The binding site on this ribonuclease P protein component, from an unclassified Elusimicrobiota organism, sets aromatic and aliphatic side chains among lysines and arginines. A binder has to cover the nonpolar surface while accommodating the positive charge around it.

Target sequence: MTKTSGFGADARLKDRKDFRLVFETGRKAIGRWLILWCREGPAGAQPRLGLSVSAKVGGAVRRNRLKRLLREAFRLHRSDLASGLEMVSYPRPGVPWITLREAESDLLDLLRQAGRLKA

Starting design, a 77-residue minibinder: QPLTEEEELLNATVKATLILKVQLEGGGDDEQKELEAIASEVFSSPSPNEVISEHEKKGKLDSEKADFMRKQVAKIQ

This is the structural model for those sequences.
């Protein structure tokens, strides 16, 4: 697997086309602080994450921290996700997350609700 | 003007979708904030379709985004 040298590069939805496909055709899961769009990508593919954070959330430091929290939560649980999962995650304006555990809890709750966690 | 839970969820998903569209088009922070403000105005208005059309006429909302918003507003009327 030549493209799997680390979680960063192959863990992201890179193409604008792939990003658009997920939010246009994927199923939504809506939580208090987070919205996910989820679709099933190619069989056997590793799960991939796209991030969108509104400018309304705050300044660049706050937005980058939220992206980091979501990337870390995703990375920690990537092996627990359904094969081929492609998702876009959008923390809602007003999201109060300070810690990884808060972001992780909300992410896992929605993934379970969407049926995207392995049993 | 308070929104029902259904209206709040719709408002949130419309804003998220519009922000995603702007980000994919390369739009910056100002465009994102303006679009979110337009969405807030639409969902707080007794005449949402008139607000949508006004912003489209002014060039603040392209036809694709305006049509998307009209479809969403129809769900709660």

All complexes described here were modeled, and the binding outcomes were predicted from them rather than measured. Initially, binder helix 1 lay across target residues F19, F23, I30, W37 and Y90, while helix 2 met the target's S54, A55, K56 and R63. Each step made one mutation in the working design, the best binder up to that point, and was compared with it.

## Step 1: L9I

L9, in binder helix 1, rested against target I30. Replacing it with isoleucine produced a large predicted gain, and L9I entered the working design. I9 touched target K28 as well as I30. Since the two side chains are isomers, the benefit probably came from shape, with the β-branched residue fitting this strand more closely.

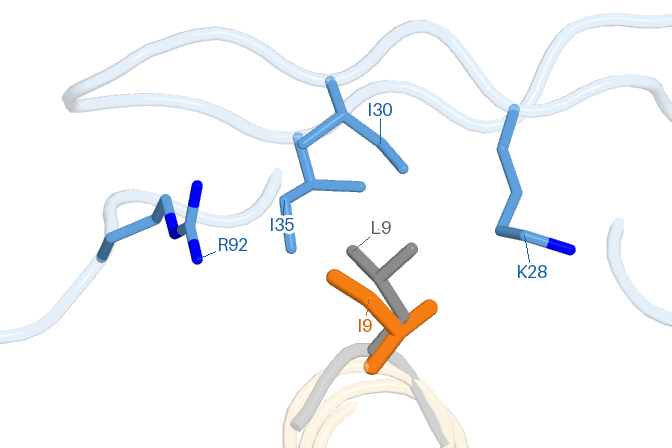
L9I near target K28, I30, I35 and R92, with the old binder overlaid on the new pose (old side chain gray, new one orange, target residues blue). Throughout, dashed lines are the polar contacts of just the one model drawn; a bond that most other predictions lack is treated as absent in the text.

## Step 2: Q23A

Q23 of helix 1, which only grazed target L51 and K67, was shortened to alanine. The mutation was predicted to be neutral and was not kept. A23 made no lasting target contact, suggesting that the glutamine had contributed little.

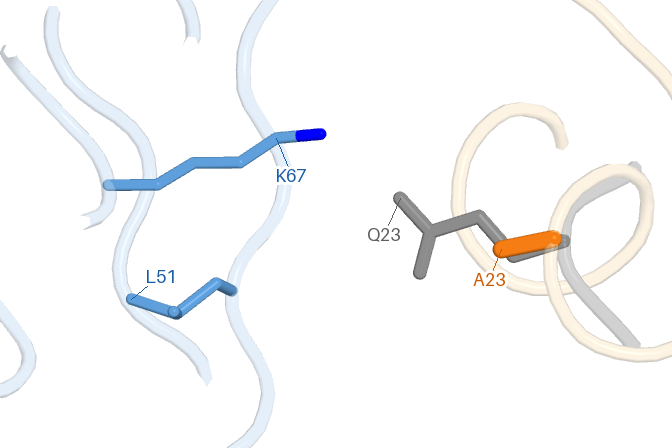
Q23A with target L51 and K67.

## Step 3: D29E

D29E lengthened a helix 2 side chain that formed a salt bridge with target R63. The variant scored level with the working design, so D29 stayed. Glutamate made the same bridge, and the flexible arginine could apparently accommodate either length.

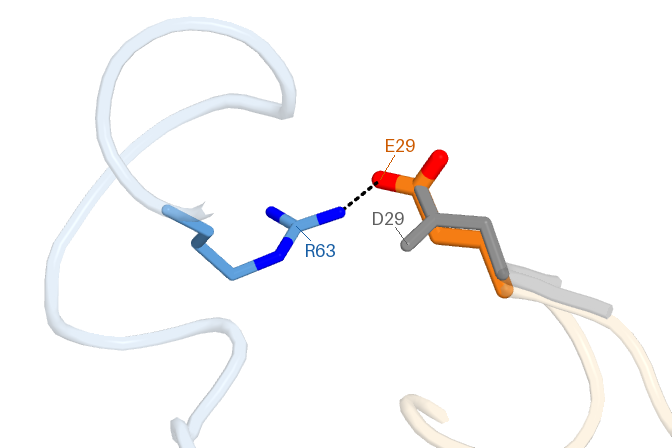
D29E beside target R63.

## Step 4: A12G

A12G removed the helix 1 methyl group that lay against target Y90. The result was far inferior by the score and was discarded. The binder could not be placed reliably, leaving no new contacts to interpret. Glycine may have both sacrificed packing on the tyrosine and destabilized the helix.

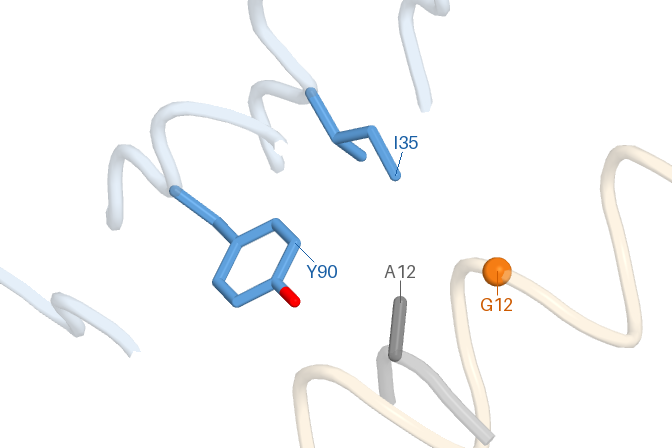
A12G with target I35 and Y90.

## Step 5: I19K

In helix 1, I19 contacted target S52 and S54. Substituting lysine caused a large predicted loss, and isoleucine was retained. No dependable bound arrangement emerged. One plausible cause was the cost of partly burying a positive charge against an already basic target.

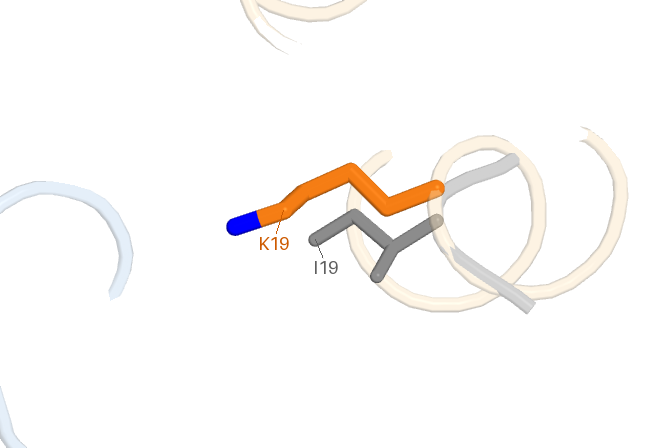
I19K, with the old binder overlaid on the new pose and no target residue near enough to draw.

## Step 6: T13M

T13, which sat against target W37 from helix 1, became methionine. The score hardly moved, and the working design was unchanged. M13 reached target F23 in addition to W37, but ordering a flexible side chain may have offset the extra packing.

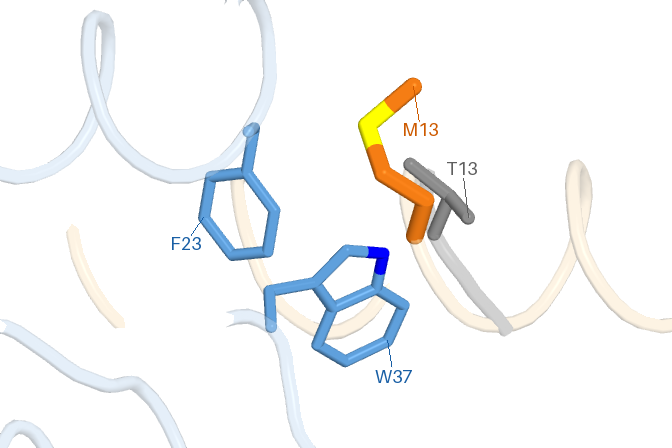
T13M with target F23 and W37.

## Step 7: I19W

I19W put tryptophan in place of the isoleucine next to target S52 and S54. It scored far below the working design and was dropped. The binder's position was again uncertain. Together with I19K, this suggested a space suited to a compact nonpolar residue, with little tolerance for longer or bulkier ones.

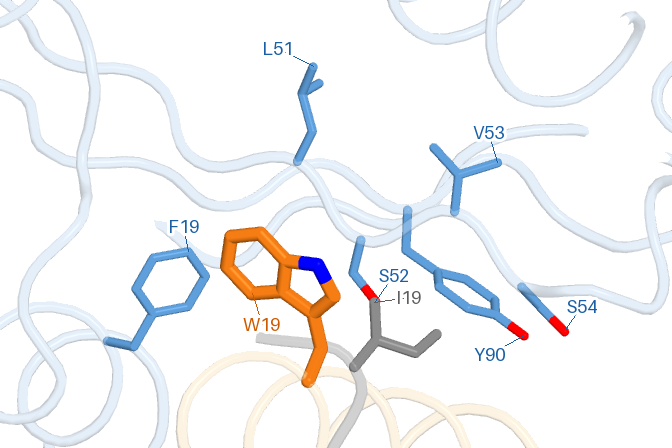
I19W among target F19, L51, S52, V53, S54 and Y90.

## Step 8: N11M

N11, a helix 1 residue without persistent target contacts, was changed to methionine. The mutation was predicted to be beneficial and joined L9I in the working design. M11 did not engage the target steadily either, so contacts did not explain the gain. Methionine favors helices more than asparagine does and may have stabilized this one.

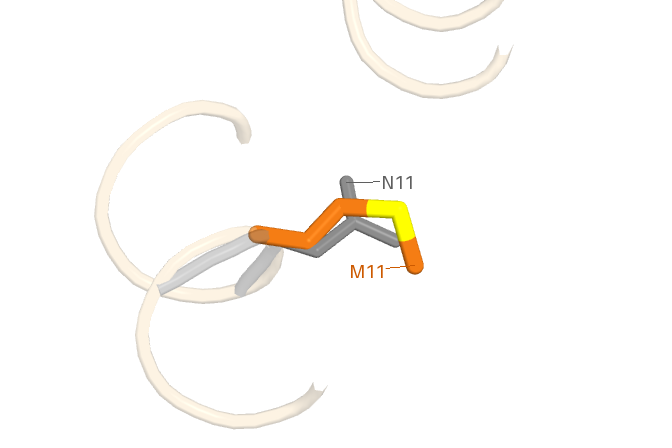
N11M, with no target residue close enough to show.

## Step 9: T17F

T17 in helix 1 touched target F23. With phenylalanine in its place, the design was superior by the score, and T17F was carried forward. F17 packed against target F19, R20 and F23, so a larger hydrophobic side chain probably covered this patch more fully.

Elsewhere, binder T13 gained contact with target F23, binder L20 reached target G50, and binder D67 formed a salt bridge with target R20. Packing was lost between binder L24 and target R16, and between binder E36 and target A55.

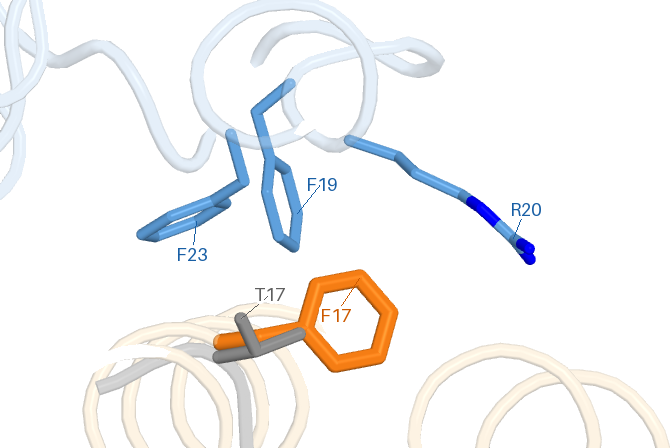
T17F with target F19, R20 and F23.

## Step 10: S40D

S40D introduced an acid at a helix 2 position that had no stable target contact. The predicted effect was negligible, and serine remained. D40 paired with target K56, and binder E36 regained its packing on target A55. Competition from water may have left the new salt bridge with little net value.

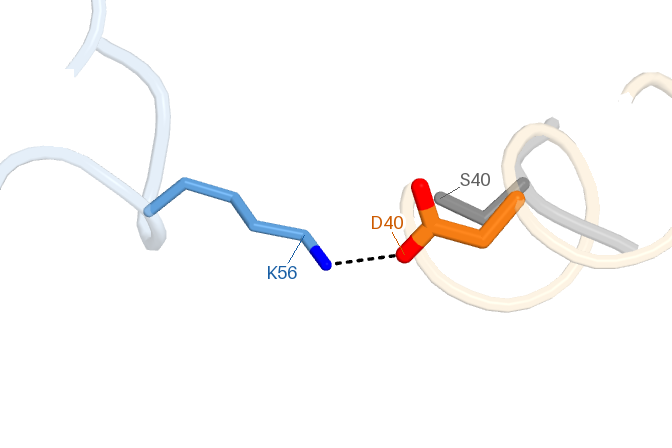
S40D beside target K56.

## Step 11: K33R

K33 of helix 2, lying against target A55, was exchanged for arginine. This brought no clear predicted gain or loss and was not adopted. R33 preserved the A55 contact, which may have mattered more than its proximity to the like charge of target R63.

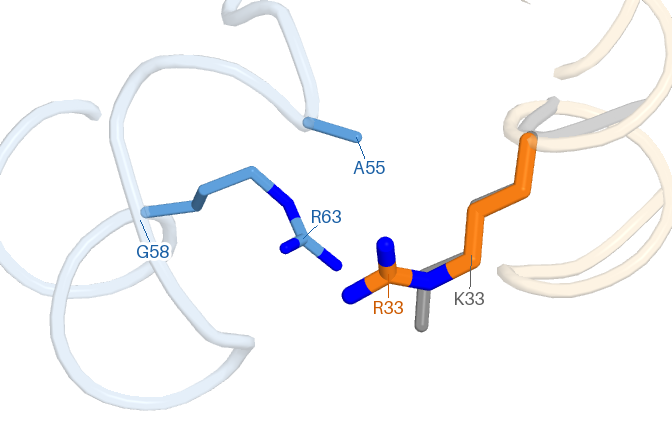
K33R with target A55, G58 and R63.

## Step 12: Q23R

By this stage, binder Q23 touched target K14 and hydrogen-bonded to the backbone of target L51. Q23R scored about the same as the working design, which kept its glutamine. R23 lay near the positive charges of target R63 and K67. As with Q23A, the result implied that little depended on this side chain.

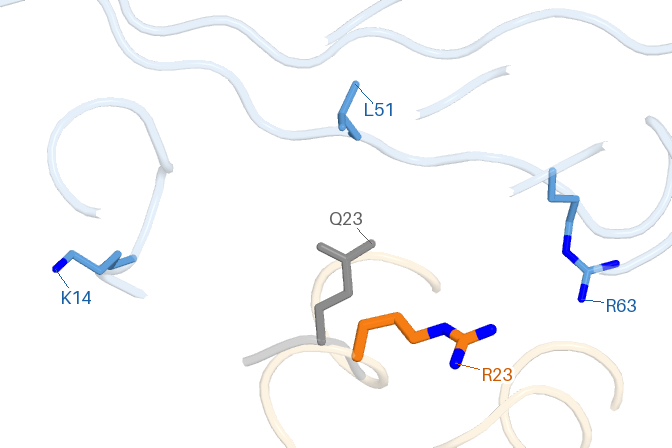
Q23R with target K14, L51 and R63.

## Step 13: E64N

E64N removed a charge from helix 4, where the glutamate made only marginal contact with target R20. It was predicted to be neutral and was set aside. N64 formed a backbone hydrogen bond to R20, but this peripheral interaction seemed to add little.

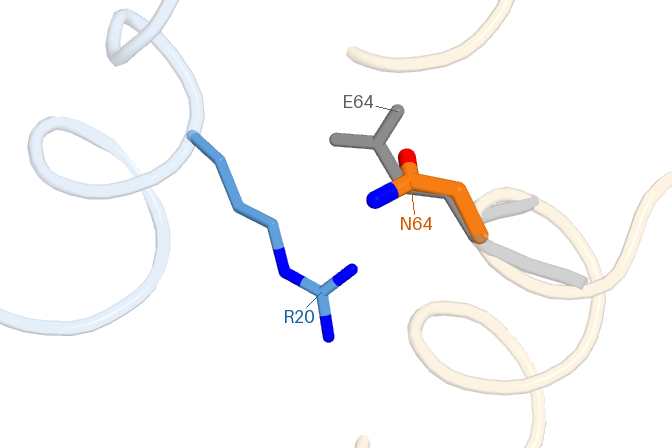
E64N beside target R20.

## Step 14: K21R

In helix 1, K21 leaned on target F19. Mutation to arginine left the score essentially unchanged, so lysine stayed. R21 packed against target R16 instead, and binder L24 also recovered contact with R16. Repulsion between the arginines may have canceled any benefit.

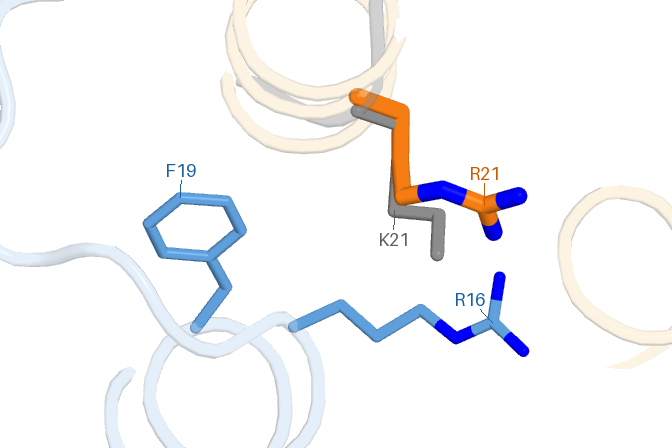
K21R with target R16 and F19.

## Step 15: F17L

F17L replaced the binder ring that covered target F19, R20 and F23. The variant scored on a par with the working design, and F17 was retained. L17 touched both phenylalanines but not R20, while binder L24 regained target R16. The position thus appeared to favor hydrophobic bulk without requiring an aromatic ring.

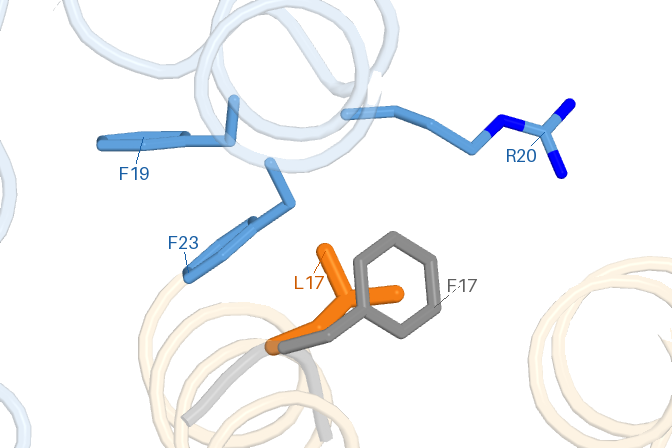
F17L with target F19, R20 and F23.

## Step 16: L24D

L24, a helix 1 neighbor of target F19, was changed to aspartate. The mutation was neither superior nor inferior by the score and was not kept. D24 still touched F19 and added a salt bridge with target R16, which perhaps compensated for the reduced nonpolar surface.

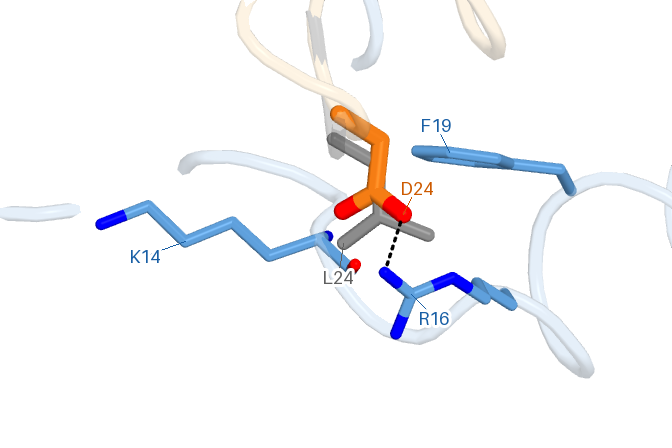
L24D with target K14, R16 and F19.

## Final design and target preferences

The best design combined L9I, N11M and T17F. It scored far above the starting design, and its interface was modeled with confidence.

Final sequence: QPLTEEEEILMATVKAFLILKVQLEGGGDDEQKELEAIASEVFSSPSPNEVISEHEKKGKLDSEKADFMRKQVAKIQ

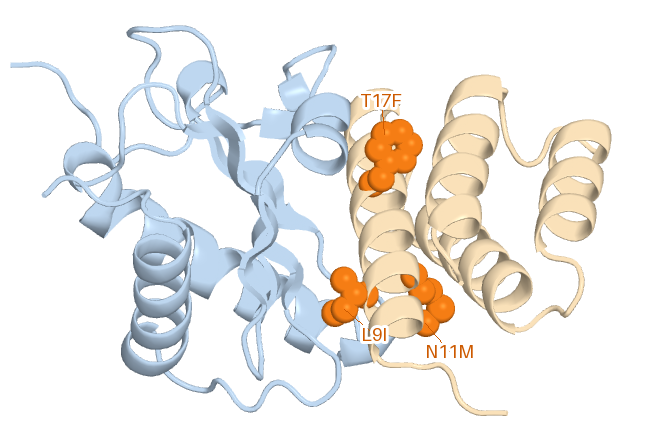
The final complex, with the target pale blue, the binder pale orange and side chains that differ from the start shown as orange spheres.

The predictions favored an interface carried by the largely nonpolar face of binder helix 1. They preferred isoleucine at position 9 against target K28 and I30, alanine at 12 against target Y90, phenylalanine or leucine at 17 against target F19 and F23, and isoleucine at 19 beside target S52 and S54. Methionine was favored at 11, outside the interface. Binder A16 and L20 also lay against the target's aromatic residues, and Q32 and E36 supplied hydrogen bonds from helix 2, although none of these was varied.

Around this core, either acid served at binder position 29 opposite target R63, and new salt bridges from positions 24 and 40 brought no predicted gain. The changes to avoid, according to the predictions, were glycine at position 12 and a long charged or very bulky side chain at position 19.